# Mutating a nanobody against a SnoaL-like protein

The target is a SnoaL-like domain-containing protein from Pseudomonadota: MIDEDRLSLTAELALQLADYWHDVDTNQGRGTGAFYTEDAVFHGQFASYEGRAKIEQFYAWRAAQGPRVSVHAFTNFRAARSGDDRAEATNFLTLYAADGVKALRSHVPVTISLATDRYRRVDGRWLCEYRRFEHWFESDTPITNPKLDDQA

The starting nanobody, numbered sequentially like the target, is: DVQLVESGGGLVQPGGSLRLSCAASGRTESIFLTGWFRQAPGKEREFVVAIPLFGTLNDAVSLEGRFTISRDNAKNTVYLQINSLRPEDTAVYYCASIKGFYVRSYRGEKYYDYWGQGTLVTVSS

Predicted structure:
């Protein structure tokens, strides 16, 4: 039997996560700061970004590097409360990405990662205070993108 | 356009230490990650260690902690500290950089856009 509170929490956090990745993929991540607490920590595979300001600086830097096409597709989303004002969620994140202007040739995912997110409730809203990605799959074959193919 | 220049190689005794430098010039703001490779005589070039431009390192060591990578972004320079040197560490050491953001593998030389000319480290015995 599904707990009504867990069902509601899951729907809310999944919608919020979808808005986040939509902003990253279609708006260069300009709105990503609203997703995080001020003291949020983002752990990538080999580097960590401490604080909302650092996370925002990363997305601004990425946007300045030129056009990029990405699709962050998450699946198997699970969420549960871990305290009165705390929640934890996991999902698998499938990333398609390459530099250039859409449409680009199809390729295998760049990565498939297990994402672990922790949220704190602030003024009735869930904000992400912790995010960690663990790569389960990586592409080791160069994925077609305009820079690599243009050299042929 | 990015240029990379390695320095700091030389002849050292077993157990010694060296610090290699990789100075970047040109459009250095486009660099996402810089790595070190090495090629011993008669061997294929192999990955040693890498450091992203942005963020805090999760793992900045290689070869049982004998090799440590660091960066000084104000000088556009990446360093490789090599300690407890052994004869098998004799190789030409190359720095290389990846342009733009890539979330996939950085261990293969085929993923790197810019390469230095290399600096020779010789460990005598």
């Amino acid at each position: 039997m599904i707990d009504e509170d867990r069902l509601s929490l899951t729907a809310e956090l999944a919608l919020q996560l979808a808005d986040y990745w939509h902003d990253v993929d279609t708006n260069q991540g300009r709105g990503t700061g609203a997703f995080y607490t001020e003291d949020a920590v983002f752990h990538g595979q080999f580097a960590s970004y401490e604080g909302r300001a650092k996370i925002e600086q990363f997305y601004a830097w990425r946007a300045a590097q030129g056009p990029r096409v990405s699709v962050h597709a998450f699946t198997n989303f699970r969420a549960a409360r871990s305290g009165d004002d705390r929640a934890e969620a996991t999902n698998f994140l499938t990333l398609y990405a390459a530099d250039g202007v859409k449409a680009l040739r199809s390729h295998v995912p760049v990565t498939i990662s297990l994402a672990t997110d922790r949220y704190r409730r602030v003024d009735g809203r869930w904000l992400c205070e912790y995010r960690r990605f663990e790569h389960w799959f990586e592409s080791d074959t160069p994925i077609t993108n305009p820079k690599l193919d243009d050299q042929a | 356009d990015v240029q990379l220049v390695e320095s700091g190689g030389g002849l050292v005794q077993p157990g010694g230490s060296l610090r290699l430098s990789c100075a970047a010039s040109g459009r250095t703001e486009s660099i996402f990650l810089t790595g070190w490779f090495r090629q011993a005589p008669g061997k294929e070039r192999e990955f040693v260690v890498a450091i992203p431009l942005f963020g805090t390192l999760n793992d900045a060591v290689s070869l049982e902690g004998r090799f440590t990578i660091s960066r000084d972004n104000a000088k556009n320079t990446v360093y490789l500290q090599i300690n407890s040197l052994r004869p098998e560490d004799t190789a030409v050491y190359y720095c290389a950089s990846i342009k733009g953001f890539y979330v996939r593998s950085y261990r293969g030389e085929k993923y790197y856009d810019y390469w230095g000319q290399g600096t020779l480290v010789t460990v005598s015995s």

All structures and effects on binding here come from computational prediction, not laboratory measurement.

## 1. D59N+F101L

Is it correct to say that D59N+F101L outperforms the starting design in predicted binding?

Yes, and it becomes the incumbent. In CDR3, L101 keeps the phenylalanine's contacts with target W61, R62 and R68 and adds target F58, so a branched side chain may fit this partly aromatic site better. In CDR2, D59 only grazes target F46, and N59 has no lasting contact. The binder also shifts, its F32 and L33 leaving target F46, so neither mutation can claim the gain alone.

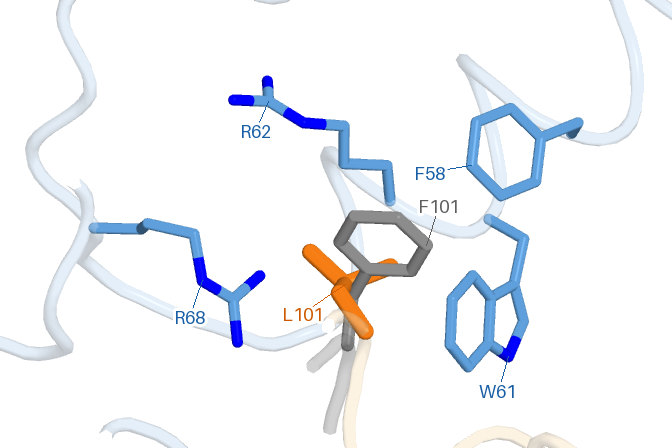
F101L beside target F58, W61, R62 and R68, with the old side chain gray, the new one orange and target residues blue. These views use one predicted model apiece and draw its polar contacts as dashes; the text goes by what most predictions agree on, which may be fewer bonds.

## 2. F54W+T56L

Does the F54W+T56L variant lose predicted affinity?

Yes, a great deal, and it cannot be placed reliably on the target. In the incumbent's CDR2, F54 rests against target Y49, Q57 and W61, while T56 forms a backbone hydrogen bond with target S48. Tryptophan may be too bulky, or leucine may suit that strand pairing less well than threonine.

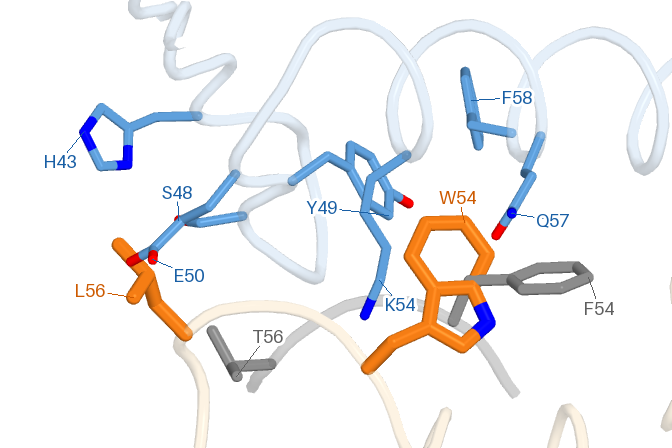
F54W+T56L near target S48, Y49, K54 and Q57.

## 3. S30P

Can you tell me whether S30P improves or worsens modelled binding?

It worsens it sharply, leaving no trustworthy binding position. Binder S30 only brushes target W61 and Q65, so lost contacts hardly explain this. Proline restricts the backbone and removes its amide hydrogen, which may distort CDR1.

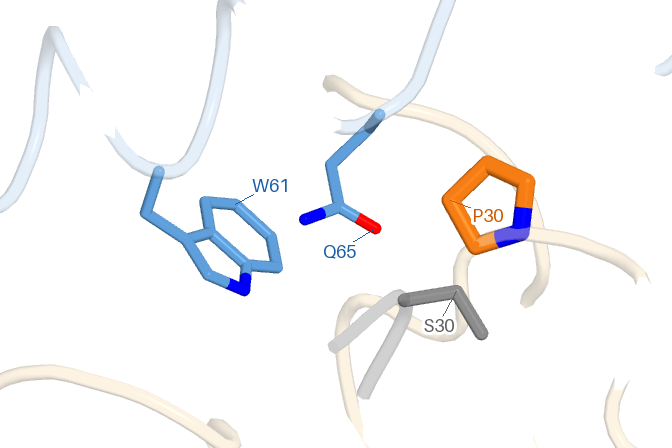
S30P beside target W61 and Q65.

## 4. F54I+L57P

Would it be right to expect F54I+L57P to bind better than the incumbent?

Yes, it is predicted to, and both mutations are kept. Binder I54 retains the contacts with target Y49, Q57 and W61, so these need no aromatic ring. P57 largely gives up the leucine's contact with target F46, while binder F32 and L33 regain that residue and V103 loses it. Proline may stiffen CDR2 helpfully, though the two effects are not separated.

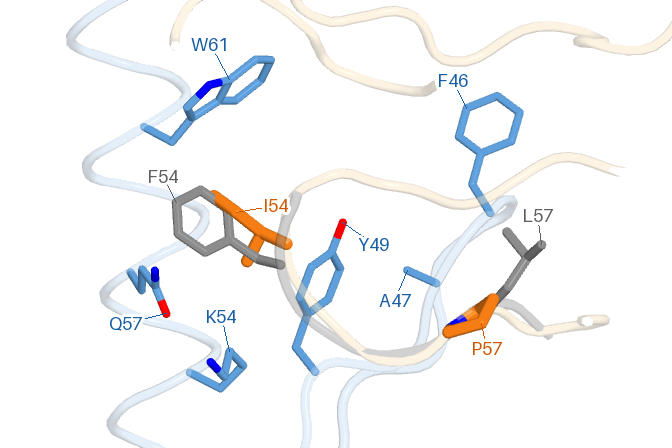
F54I+L57P among target F46, A47, Y49, Q57 and W61.

## 5. G55M+Y106T

Does G55M+Y106T cost predicted affinity?

Yes, heavily, and no dependable complex emerges. Binder G55 lies close to target A47, S48, Y49 and K54, where a methionine may not fit. In CDR3, Y106T removes a ring that leans on target F46. Either change could be responsible.

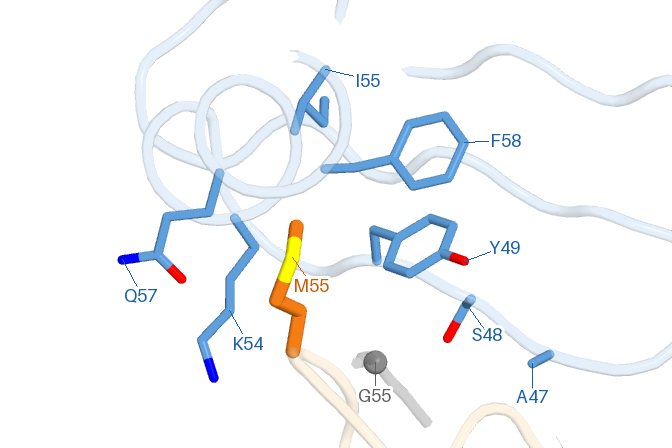
G55M near target A47, S48, Y49 and K54.

## 6. Y102R

Does Y102R improve or worsen predicted binding?

It improves it and joins the incumbent. Direct contacts explain little: binder Y102 skims target F46, and R102 skims F46 and I143. Nearby, binder L101 gains a backbone hydrogen bond to target R68, and R104 trades a hydrogen bond to target S139 for contact with P142. The arginine may help CDR3 settle, and its charge may suit target D99.

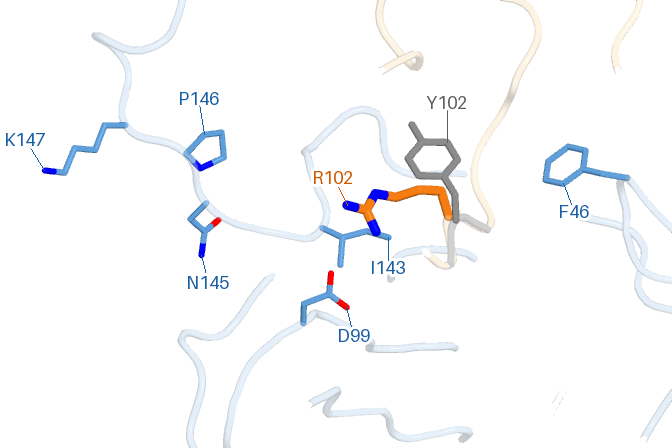
Y102R with target F46, D99 and I143.

## 7. E29R+G55N

Is it correct that E29R+G55N beats the incumbent in modelled binding?

No, it falls far short, and its placement is uncertain. Binder E29 makes backbone hydrogen bonds with target W61 and Q65. Arginine could in principle keep these, but it reverses the charge. G55N again adds a side chain beside target S48, Y49 and K54, so crowding is plausible, though not isolated.

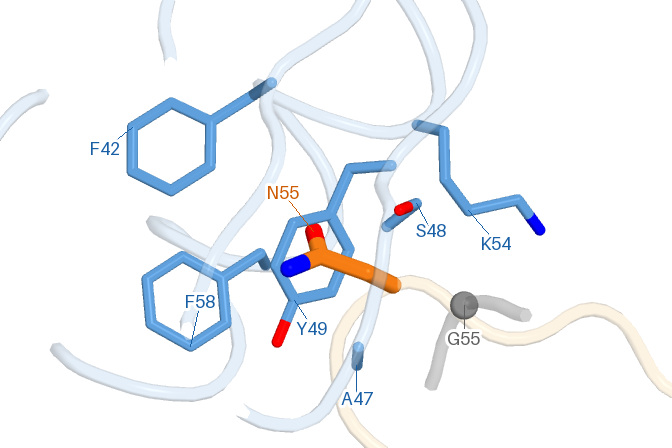
G55N, laid onto the earlier design's pose, near target S48, Y49 and K54.

## 8. I54F+Y106S

Does the I54F+Y106S variant lose affinity in the prediction?

No, predicted affinity is about the same, and the incumbent stays. Binder F54 meets the same target residues as isoleucine: Y49, Q57, F58 and W61. S106 still touches target F46 without the tyrosine ring. Unless opposing effects cancel, position 54 accepts either hydrophobic residue and position 106 needs no aromatic one.

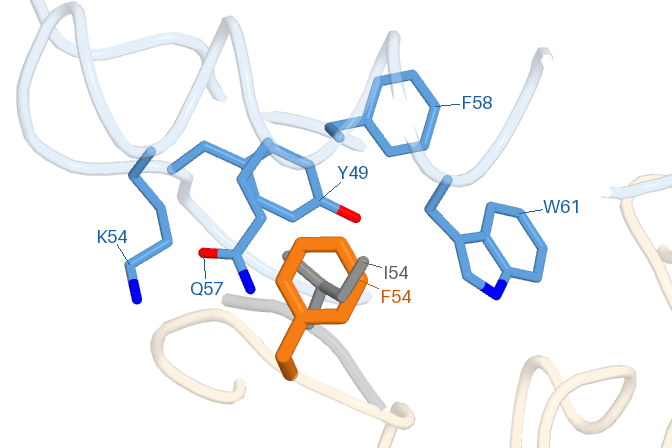
I54F against target Y49, Q57, F58 and W61.

## 9. N58D+S105R

Can you tell whether N58D+S105R helps or harms predicted binding?

It harms it greatly. Binder N58 hydrogen-bonds to the backbone of target G44, Q45 and F46 and to S48, while nestling against F46 and A47. D58 keeps only faint contact, probably because aspartate adds a charge and lacks the side-chain amide that donates hydrogen bonds. Binder R105 replaces the serine's backbone hydrogen bond to target E138 with a salt bridge, but this does not rescue the variant, in which V103 also leaves target L95.

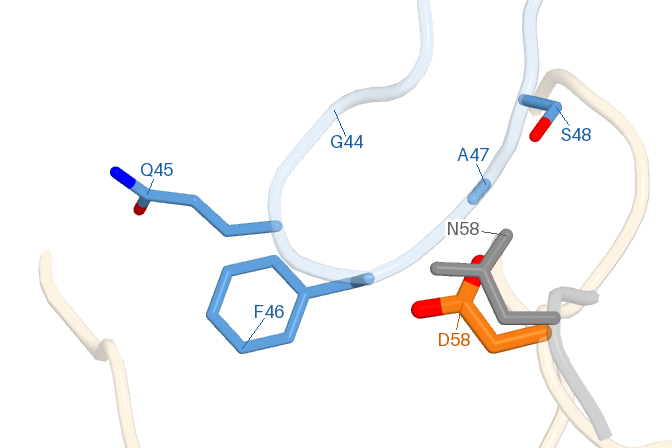
N58D beside target G44, Q45, F46, A47 and S48.

## 10. L101R+K110N

Is L101R+K110N correctly described as a stronger predicted binder than the incumbent?

No, it is much weaker. Binder L101 sits among target F58, W61, R62 and R68, whereas R101 abandons them and merely grazes T144. A positive charge is probably unwelcome beside two target arginines. K110N also removes the binder's salt bridge to target D140, so both mutations give up an interaction.

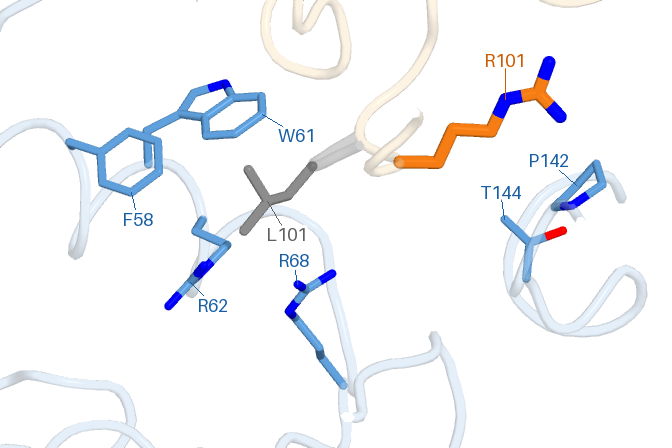
L101R with target F58, W61, R62, R68 and T144.

## 11. F32V+V103L

Is affinity expected to drop with F32V+V103L?

Yes, steeply, with no reliable arrangement of the complex. Binder F32 spans target F46 and W61, which valine may be too short to do. Binder V103 fits against target L95 and V110 and makes a backbone hydrogen bond with H135, a position the longer leucine could overfill. Both mutations are hydrophobic swaps, suggesting that shape matters at one site or both.

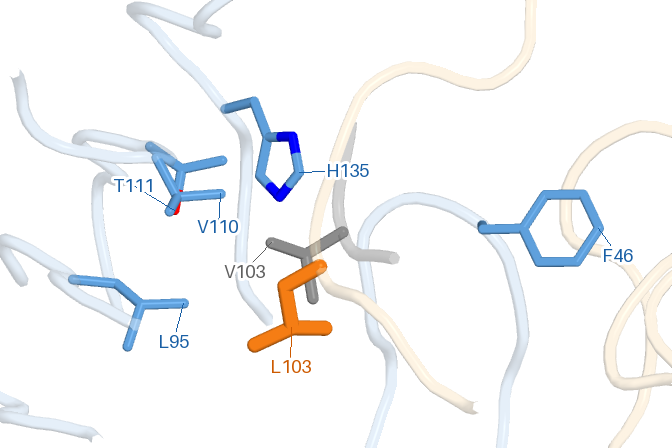
V103L among target L95, V110 and H135.

## 12. Y106P+Y111W

Does Y106P+Y111W make modelled binding better or worse?

Better, and both mutations carry forward. Binder Y111 hydrogen-bonds to target D140, whereas W111 lies along D140, T141 and P142, its broader ring covering more of that loop. Binder P106 preserves contact with target F46 and may steady CDR3. Tryptophan shows the clearer contact gain, but its share of the improvement is unknown.

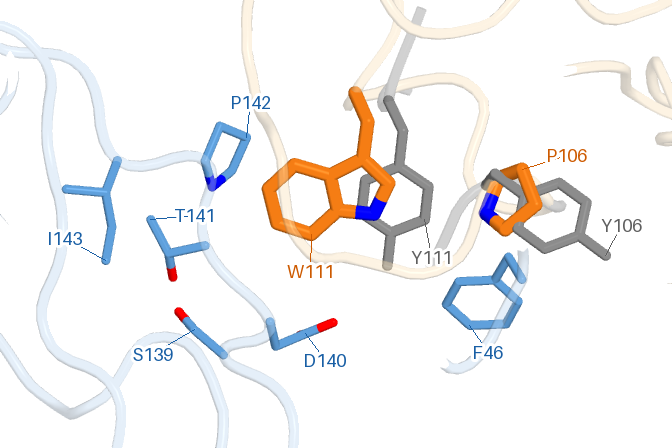
Y106P+Y111W with target F46, D140, T141 and P142.

## 13. E29H+T56N

Is it fair to say that E29H+T56N outperforms the incumbent in predicted binding?

No, it underperforms. Binder H29 keeps the backbone hydrogen bond to target W61 but loses the one to Q65. N56 maintains the pairing with target S48 and adds a hydrogen bond to E50. That addition apparently fails to offset the losses, which include binder V103's contact with target L95.

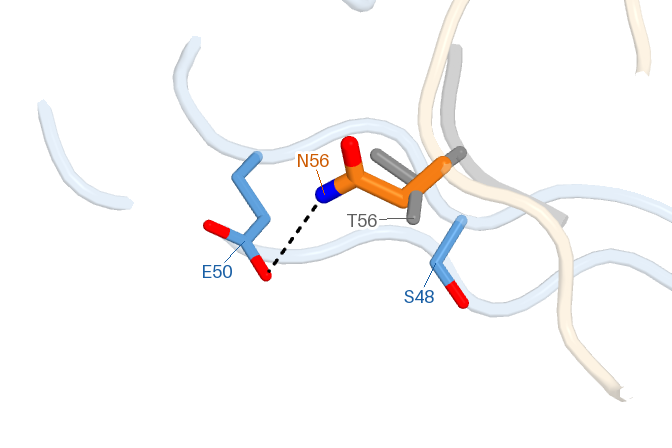
T56N beside target S48 and E50.

## 14. G55S+N58F

Does the G55S+N58F variant give up predicted affinity?

Yes, it does. Phenylalanine at binder position 58 holds no stable contact, forfeiting the asparagine's network along target G44 to S48, which is the likeliest cause. Binder S55 touches target A47 and Y49 more closely than glycine does, but neighboring I54 loses target Y49 and Q57, suggesting that CDR2 is displaced.

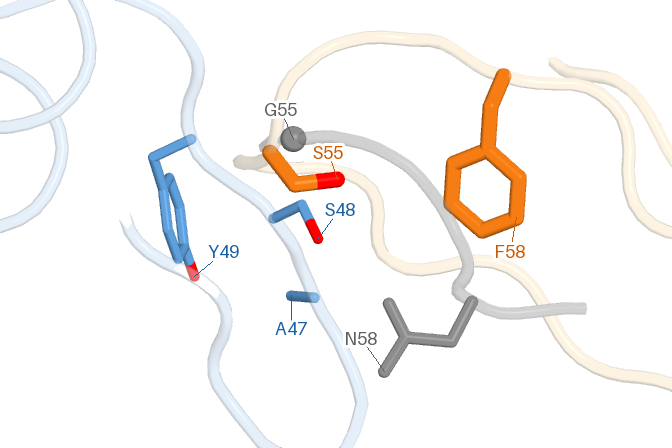
G55S+N58F near target A47, S48 and Y49, with the old binder laid onto the new pose.

## 15. L101F+W111Y

Can you say whether L101F+W111Y raises or lowers predicted affinity?

It lowers it. Both mutations restore starting residues. Binder F101 matches leucine's contacts with target F58, W61, R62 and R68, but Y111 only brushes target S139 and D140 where tryptophan covers D140 to P142. This points toward position 111, although binder I54 also loses target Q57 and F58, so phenylalanine may contribute indirectly.

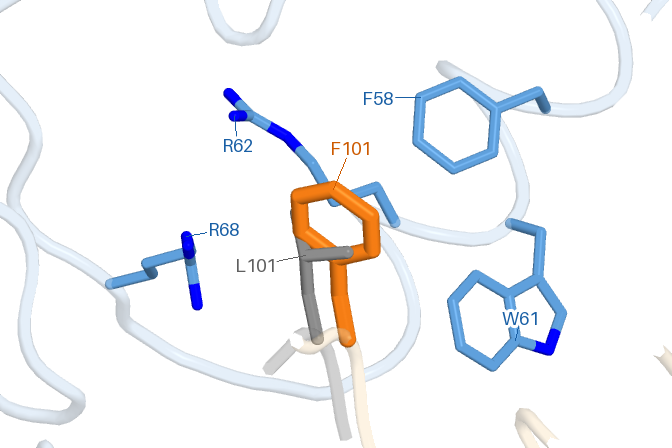
L101F against target F58, W61, R62 and R68.

## 16. L101A

Is it correct to expect L101A to bind better than the incumbent?

No, predicted binding is weaker. Binder A101 still touches target W61 and R62 but loses F58 and R68, including the backbone hydrogen bond to R68. Binder V103 also slips off target L95. This lone mutation shows that leucine matters, probably by filling the site and holding CDR3 in place.

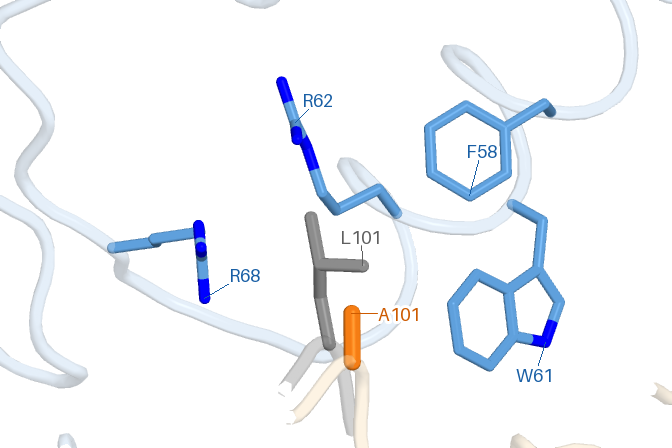
L101A with target F58, W61, R62 and R68.

## What this target wants from a binder

The best design is variant 12, which carries F54I+L57P+D59N+F101L+Y102R+Y106P+Y111W. Its complex is modelled confidently, and it is predicted to bind far better than the start: DVQLVESGGGLVQPGGSLRLSCAASGRTESIFLTGWFRQAPGKEREFVVAIPLIGTPNNAVSLEGRFTISRDNAKNTVYLQINSLRPEDTAVYYCASIKGLRVRSPRGEKWYDYWGQGTLVTVSS

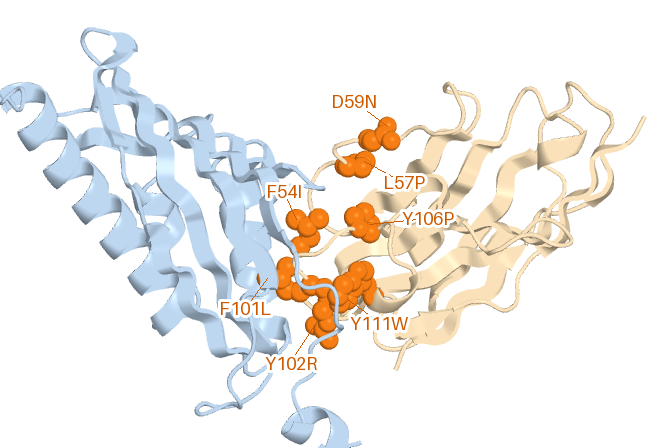
The whole final complex, with the target pale blue, the binder pale orange and side chains that differ from the start as orange spheres.

The predictions favor hydrophobic side chains of suitable size around target F58 and W61: leucine at binder position 101, isoleucine or phenylalanine at 54, and the original F32 against W61. Along target G44 to S48, they favor hydrogen bonds from binder N58's amide and backbone and from T56's backbone, with glycine kept at 55.

In CDR3, the favored binder residues are V103 against target L95, a compact proline at 106 against F46, and a broad tryptophan at 111 over D140 to P142. Positive charges suit the acidic partners, with binder R102 forming a salt bridge to target D99 in the final model and K110 one to D140.

The clearest things to avoid, because each weakens predicted binding alone, are proline at binder position 30 and alanine at 101. Evidence from paired mutations also argues against replacing binder E29, G55 or N58, enlarging 54 to tryptophan, placing arginine at 101 or removing K110's charge.